# Changing a minibinder against a YlbF family regulator

The target was a YlbF family regulator from Clostridiaceae.

Target sequence: MIKVHEKAQELADAMKDNETVVAYREAVKKLEQDEQKKQMVKDFRDLQFAAYNDKMTKGDVSDETRKQMEDLVSVIALNTEVSAYLETEQNFTILFNDIMKVINEAIGVDIIG

Starting binder: SSALEEAIEELSDVPDGDPEEIEEVVEKVLEKAKEEDDELEAKAIRIAVLTFVSLILLIIRRSRRNQ

The predicted pose of the binder on its target:
């Protein structure tokens, strides 16, 4: 009856100790200690969405957004903790998508999302 | 700054919806970053790739849904 939940818990336990997840969790902890660094991450995400919105509404990333990216990315490159957070977040996203792909293939459904 | 500006322009120009073409551009940009003598500029290029890799994943996911 609850076999699916038991296996989900086993997966969660394996993920908890996985080096990609550990690195991401540690990067989050360091980031949470510094409001200025949290703001840099927020600005990075805002620019990601701005680029996405430009692509969807204008067919291309605007010159203004490209310049803002260049400026922000240069500042982030100087900050080891912010850079590590962004890199470990991407690695975690890749891991999560890989796991979802395994599940989708096994059950024969392409879950978008 | 000139190398970073060129990388962002190349990443921005990638057409929507073709994962192989997106991957080729990302690989090309990352190879240029490896050749960059300025370590800070190389790191900035890699971070710029991170901006567009996440965006590329969203575009691919949306294209799969429309196929």
């Amino acid at each position: 009856m609850i076999k699916v939940h038991e296996k989900a818990q086993e997966l969660a336990d394996a993920m908890k100790d996985n080096e990609t997840v550990v690195a991401y969790r540690e990067a989050v902890k360091k980031l949470e200690q510094d409001e200025q660094k949290k703001q840099m991450v927020k600005d990075f995400r805002d620019l990601q969405f701005a680029a996405y919105n430009d692509k969807m509404t204008k067919g291309d990333v605007s010159d203004e957004t490209r310049k803002q990216m260049e400026d922000l990315v240069s500042v982030i490159a100087l900050n080891t903790e912010v850079s590590a957070y962004l890199e470990t977040e991407q690695n975690f996203t890749i891991l999560f998508n890989d796991i979802m792909k395994v599940i989708n293939e096994a059950i024969g459904v392409d879950i978008i999302g | 700054s000139s190398a970073l500006e060129e990388a962002i322009e190349e990443l921005s120009d990638v057409p929507d919806g073709d994962p192989e073409e997106i991957e080729e551009v990302v690989e090309k940009v990352l190879e240029k970053a490896k050749e960059e003598d300025d370590e800070l500029e190389a790191k900035a290029i890699r971070i710029a790739v991170l901006t567009f890799v996440s965006l590329i994943l969203l575009i691919i996911r949306r294209s799969r849904r429309n196929q």

All the structures and binding outcomes described here came from computation, and none was measured.

## L4Q and L50Y

We began with L4Q and L50Y. The binder's Leu4 lay against target Glu70 and Val73, and its Leu50 against Leu86, Glu87 and Gln90. The pair was predicted to weaken binding relative to the starting design. No reliable bound arrangement emerged, so lost hydrophobic packing at position 4 was only a guess at the cause.

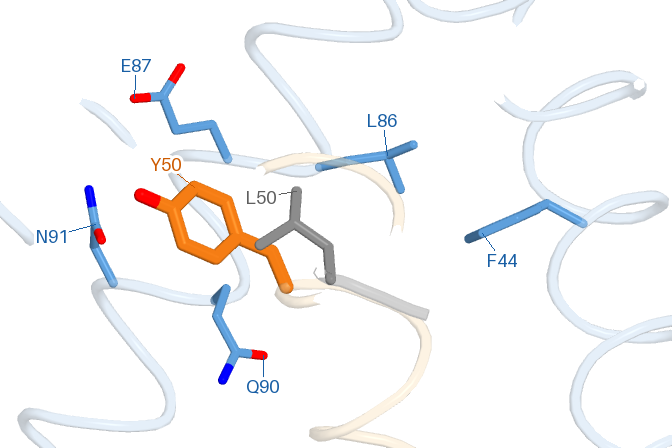
L50Y near target Leu86, Glu87 and Gln90, with the old side chain gray, the new one orange and target residues blue. Here and below, any dashes link polar atoms that lie close in one sampled model; some don't hold up in repeat predictions, and the text doesn't count them.

## T51F and L58M

Next came T51F and L58M, both in the binder's third helix. Thr51 touched target Phe44, Gln48 and Met69, while Leu58 had no lasting partner.

Predicted binding strengthened greatly, and this candidate became the running best. Phe51 kept threonine's neighbors, added target Leu47 and Ala51, and made a backbone hydrogen bond with Gln48. Met58 reached target Phe49. The ring probably filled a largely hydrophobic pocket better, though the two changes were not separated.

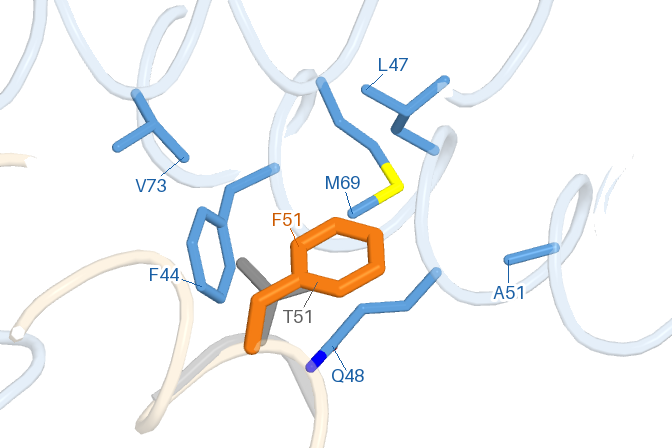
T51F among target Phe44, Leu47, Gln48, Ala51 and Met69.

## L40M and I47Y

L40M and I47Y moved earlier along that helix. Leu40 rested on target Ala77 and Leu78, and Ile47 on Val73, Ile76 and Ala77.

This candidate was predicted to weaken binding sharply. Met40 kept the same partners, and Tyr47 even added hydrogen bonds to target Ser83 and Glu87. However, binder Lys43 lost its bond to Ser83, so the bulky ring may have disturbed its surroundings.

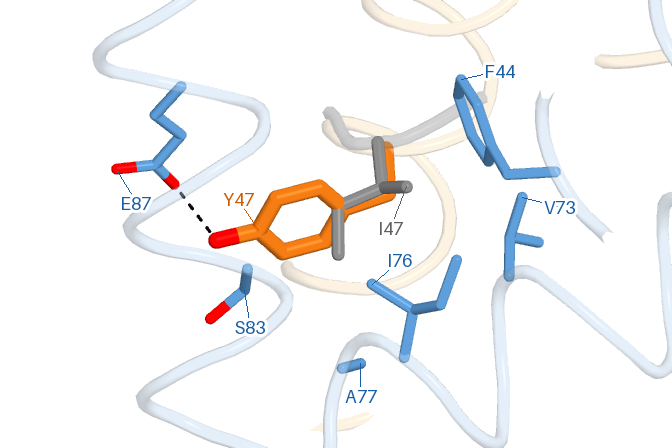
I47Y beside target Val73, Ile76, Ser83 and Glu87.

## E5I, F51Y, F52L and S54A

Here we had E5I, F51Y, F52L and S54A together. Binder Glu5 sat near the like-charged target Glu70, Phe51 occupied its pocket, Phe52 touched Met69, and Ser54 hydrogen-bonded to Gln48.

A large weakening of binding was predicted. Ile5 touched Glu70 and Ala54 touched Gln48, but Tyr51 lost target Phe44 and Leu47, and Leu52 had no stable partner. Perhaps the pocket poorly accommodated a hydroxyl, although any of the changes could have contributed.

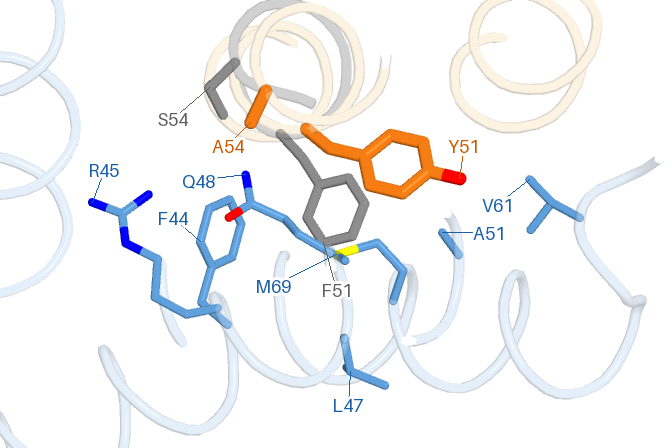
F51Y and S54A near target Phe44, Leu47, Gln48 and Met69.

## K43R and L50Y

L50Y returned, now with K43R. Binder Lys43 touched target Ala77 and bonded to Ser83, while Leu50 lay along Leu86, Glu87 and Gln90.

Predicted binding stayed about level, and neither change was kept. Arg43 bonded to the backbone of target Ala77, and Tyr50 reached Phe44 and hydrogen-bonded to Glu89. Tyrosine seemed tolerable here, casting more suspicion on L4Q in the first candidate.

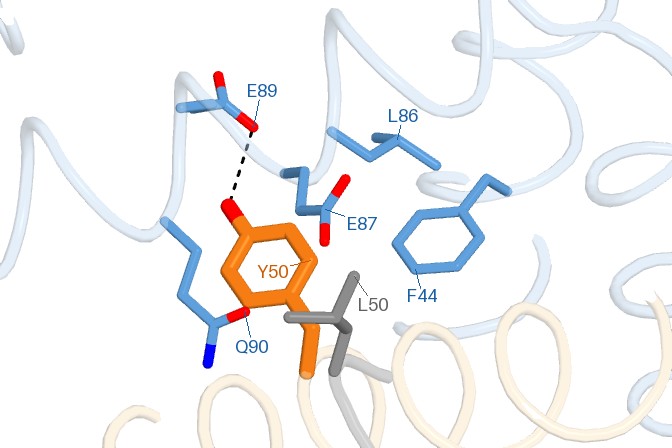
L50Y with target Phe44, Leu86, Glu89 and Gln90.

## E39P, L40I, L50I and F51L

The next candidate combined E39P, L40I, L50I and F51L. Binder Glu39 had no regular target partner, Leu40 touched Ala77 and Leu78, Leu50 lay by Leu86, Glu87 and Gln90, and Phe51 sat in the pocket.

The prediction showed little difference in binding, so the running best stood. Pro39 stayed clear of the target, Ile40 kept only Leu78, and Ile50 traded Leu86 for Phe44. Leu51 lost Leu47 and Ala51 but held Phe44, Gln48 and Met69, suggesting that a smaller hydrophobic group could serve in this combination.

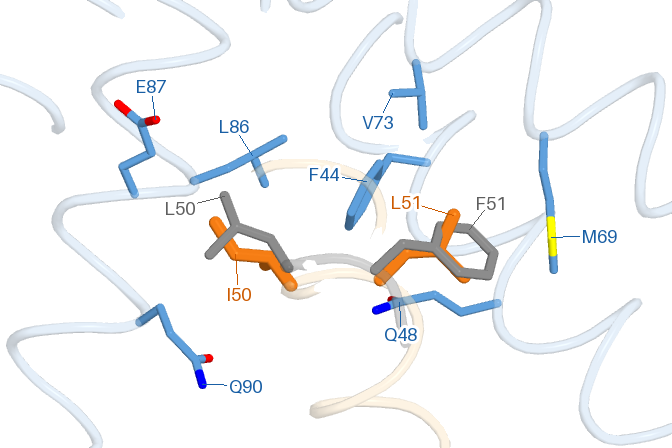
F51L and L50I near target Phe44, Gln48, Met69 and Gln90.

## S12E and F51M

What about S12E with F51M? Ser12, in the binder's first helix, touched target Val61, and Phe51 spanned the pocket from Phe44 to Met69.

Together they were predicted to weaken binding. Glu12 formed a salt bridge with target Arg66 but also approached the negative Asp60. Met51 gained Val73 while losing Leu47 and Ala51. Charge repulsion, a poorer pocket fit or both may have been responsible.

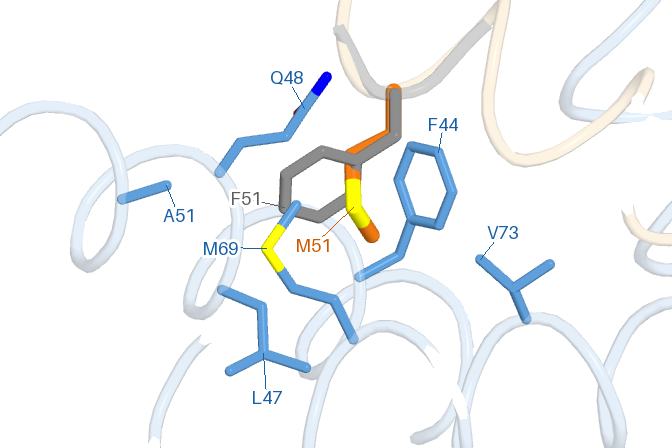
F51M among target Phe44, Leu47, Ala51, Met69 and Val73.

## L40E and F51L

F51L then reappeared with L40E, which replaced the binder leucine on target Ala77 and Leu78 as well as the ring in the pocket.

Binding weakened in the prediction. Glu40 touched only Leu78, and Leu51 made the same contacts as in its earlier, neutral appearance. That pointed tentatively to the cost of putting a charge on a hydrophobic patch.

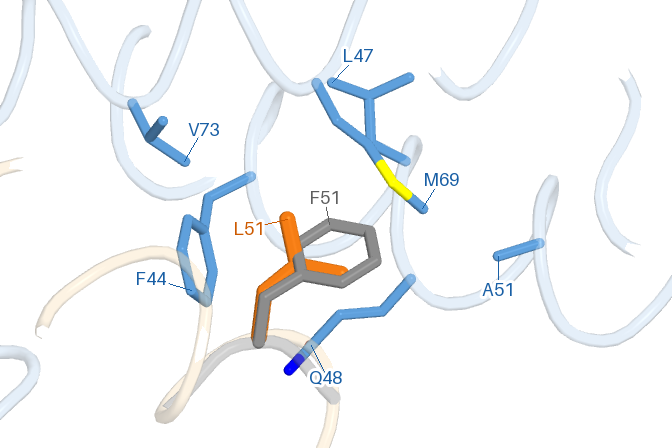
F51L beside target Phe44, Gln48 and Met69.

## S12D and L55S

S12D and L55S altered the binder serine beside target Val61 and the leucine against Tyr52.

This pair was also predicted to weaken binding. Asp12 made salt bridges with target Lys55 and Arg66 but sat near Asp60. Ser55 touched Gln48 instead of Tyr52, and binder Arg62 lost Tyr52 too. Uncovering that aromatic ring may have outweighed the new charge pairs.

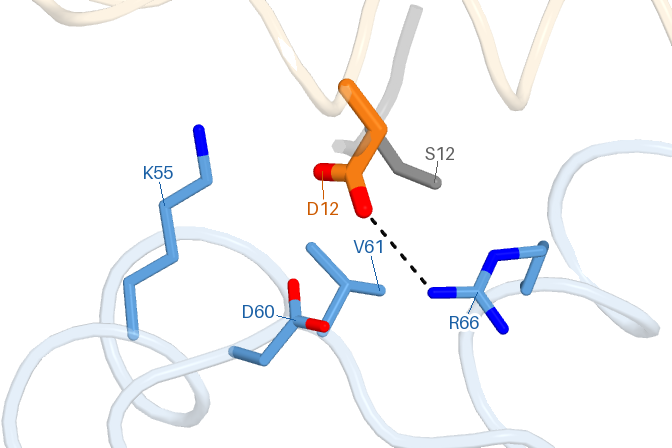
S12D among target Lys55, Asp60, Val61 and Arg66.

## F51W and Q67H

F51W enlarged the binder's pocket residue, which touched target Phe44, Leu47, Gln48, Ala51 and Met69. Q67H changed the binder's last residue, which had no consistent contact.

Predicted binding was essentially unchanged, and we stayed with the running best. Trp51 kept all those partners and added a hydrogen bond to the Phe44 backbone, while His67 remained free. The pocket apparently had room for a larger ring without rewarding it.

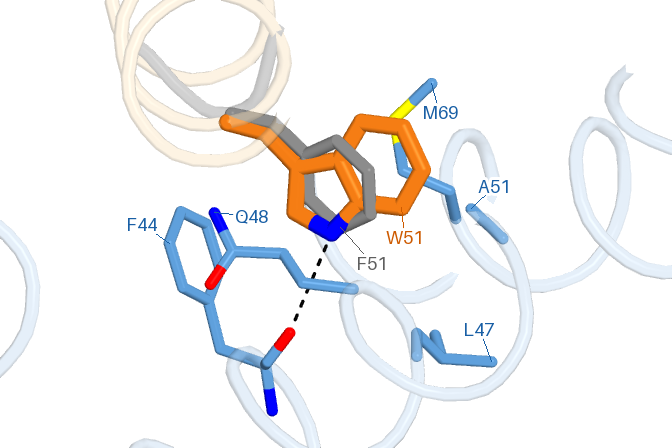
F51W among target Phe44, Leu47, Gln48, Ala51 and Met69.

## E5R and L50K

E5R and L50K introduced positive charges. Binder Glu5 had faced target Glu70, and Leu50 had touched Leu86, Glu87 and Gln90.

Binding was predicted to hold roughly steady, and both changes were set aside. Arg5 formed a salt bridge with Glu70 but came near the target's positive Lys67. Lys50 kept Glu87 and Gln90 and lost Leu86. Gains and losses may have canceled.

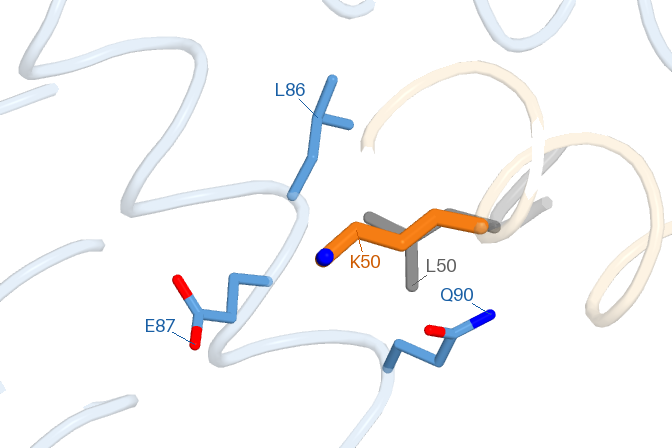
L50K beside target Leu86, Glu87 and Gln90.

## S12H, L50Q, F51V and R64S

Then came S12H, L50Q, F51V and R64S. Binder Ser12 touched target Val61, Leu50 lay by Leu86, Glu87 and Gln90, Phe51 filled the pocket, and Arg64 had no steady partner.

Predicted binding became far weaker, with no dependable placement on the target. Valine, shaped much like the original threonine, may have underfilled the pocket, but there were no contacts to confirm this.

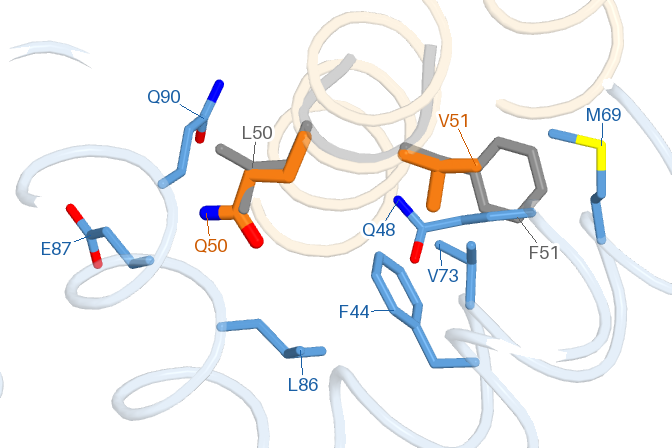
F51V and L50Q near target Phe44, Met69, Leu86 and Gln90.

## V14E and V53N

V14E and V53N concerned the interface's edges. Val14, in a binder loop, only grazed target Lys55, and Val53 just brushed Gln90.

The candidate was predicted to weaken binding. The new side chains remained equally peripheral. Binder Asp16 stopped leaning on target Lys55 and Ser54 lost its bond to Gln48, but both losses also occurred in neutral candidates, so the contacts offered no clear explanation.

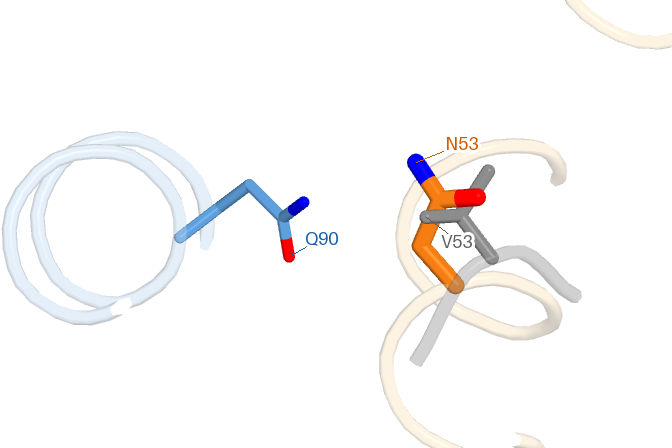
V53N beside target Gln90.

## L40F, A44I, S54N and R62V

L40F, A44I, S54N and R62V were spread along the third helix. Binder Leu40 touched target Ala77 and Leu78, Ala44 met Val73, Ser54 bonded to Gln48, and Arg62 lay on Tyr52.

The predicted result was much weaker binding. Phe40 and Val62 kept the old partners, Ile44 added Ser74 and Ala77, and Asn54 only skimmed Gln48 and Gln90. Extra bulk at positions 40 and 44 might have hindered a close fit between helices.

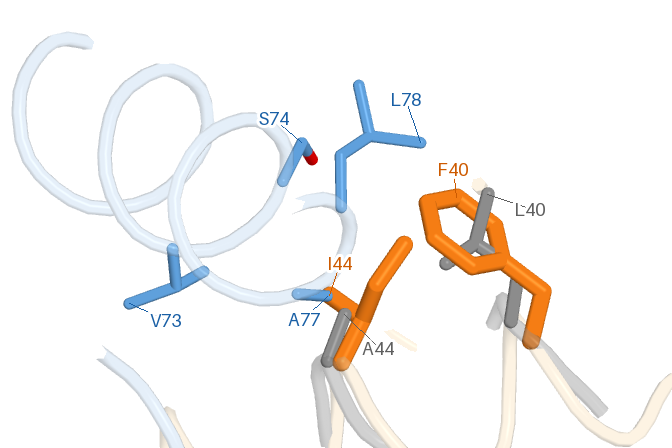
L40F and A44I against target Val73, Ser74, Ala77 and Leu78.

## E5N and S54L

E5N removed the binder's charge near target Glu70, and S54L replaced the serine bonded to Gln48.

Weaker binding was predicted. Asn5 hardly met Glu70, Leu54 lay against target Glu89, and binder Arg64 gained a salt bridge with Asp110. Serine's small, polar side chain may have suited these polar neighbors better, though no change at position 54 was tried alone.

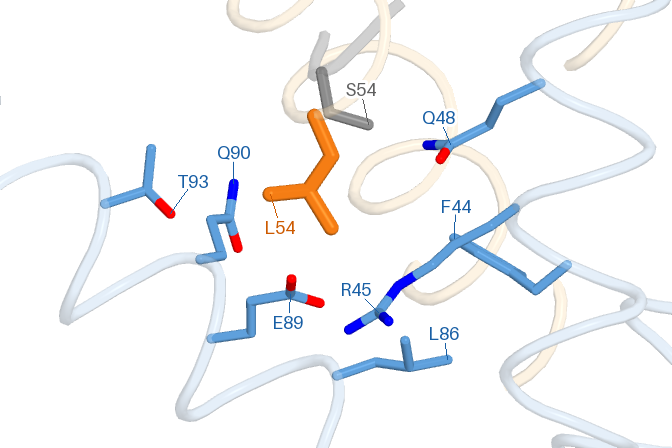
S54L near target Gln48, Glu89 and Gln90.

## E9D and S12L

E9D and S12L both fell in the first helix. Binder Glu9 made only glancing contact with target Arg66, and Ser12 touched Val61.

This candidate was predicted to strengthen binding and became the running best. Asp9 formed a salt bridge with Arg66, while Leu12 covered both Val61 and Arg66. Unlike glutamate or aspartate, leucine could plausibly pack here without repelling target Asp60, though Asp9 may have shared the credit.

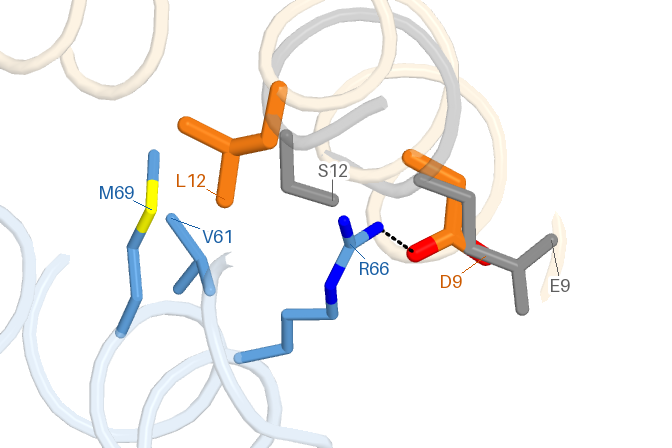
S12L and E9D near target Val61, Arg66 and Met69.

## E5K, V14A, L50I and I59E

E5K, V14A, L50I and I59E were added to that design. Binder Glu5 sat near target Glu70, Val14 grazed Lys55, Leu50 touched Leu86 and Glu87 and bonded to Gln90, and Ile59 rested on Tyr52.

Predicted binding strengthened, and all four changes were kept. Glu59 retained Tyr52 and added a salt bridge with target Lys55. Lys5 scarcely touched Glu70 but removed the like-charge pairing, Ala14 had no lasting contact, and Ile50 lay on Leu86, Glu87 and Gln90. Better charge matching was a plausible but unisolated cause.

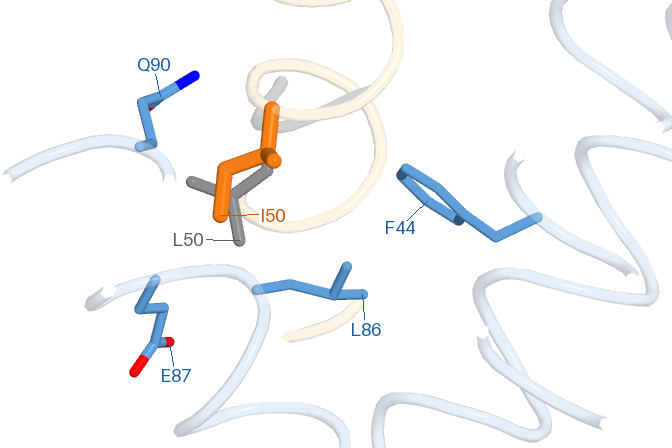
L50I beside target Leu86, Glu87 and Gln90.

## The resulting design

That last candidate was the best overall, with far stronger predicted binding than the start and a confidently modelled interface. It carried E5K, E9D, S12L, V14A, L50I, T51F, L58M and I59E.

Final binder: SSALKEAIDELLDAPDGDPEEIEEVVEKVLEKAKEEDDELEAKAIRIAVIFFVSLILMEIRRSRRNQ

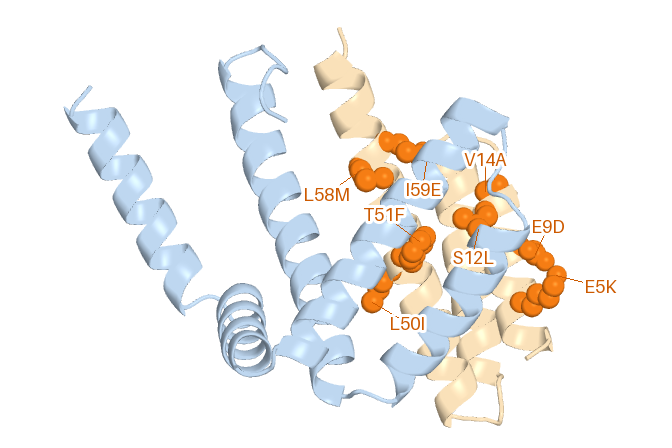
The whole final complex, with the target pale blue, the binder pale orange and the changed side chains as orange spheres.

## What this target wanted

The predictions favored a large hydrophobic residue at binder position 51, phenylalanine or comparably tryptophan, in the pocket around target Phe44, Leu47, Gln48 and Met69. They favored aliphatic side chains at binder positions 4, 8, 40 and 47 and a small one at 44, along the target helix from Arg66 to Leu78. Leucine suited position 12 against target Val61, and position 55 against Tyr52, where binder Met58 and Arg62 also ended up. Position 50 was more forgiving.

Around that core, the predictions favored acidic binder residues at 9 and 13 for target Arg66, and at 16 and 59 for Lys55. They disfavored candidates with acids at binder positions 12 or 40, extra bulk at 44 or 47, tyrosine or valine at 51, or a replacement for Ser54. Because changes always came in groups, these preferences remained inferences, and extra hydrogen bonds or salt bridges did not reliably strengthen predicted binding.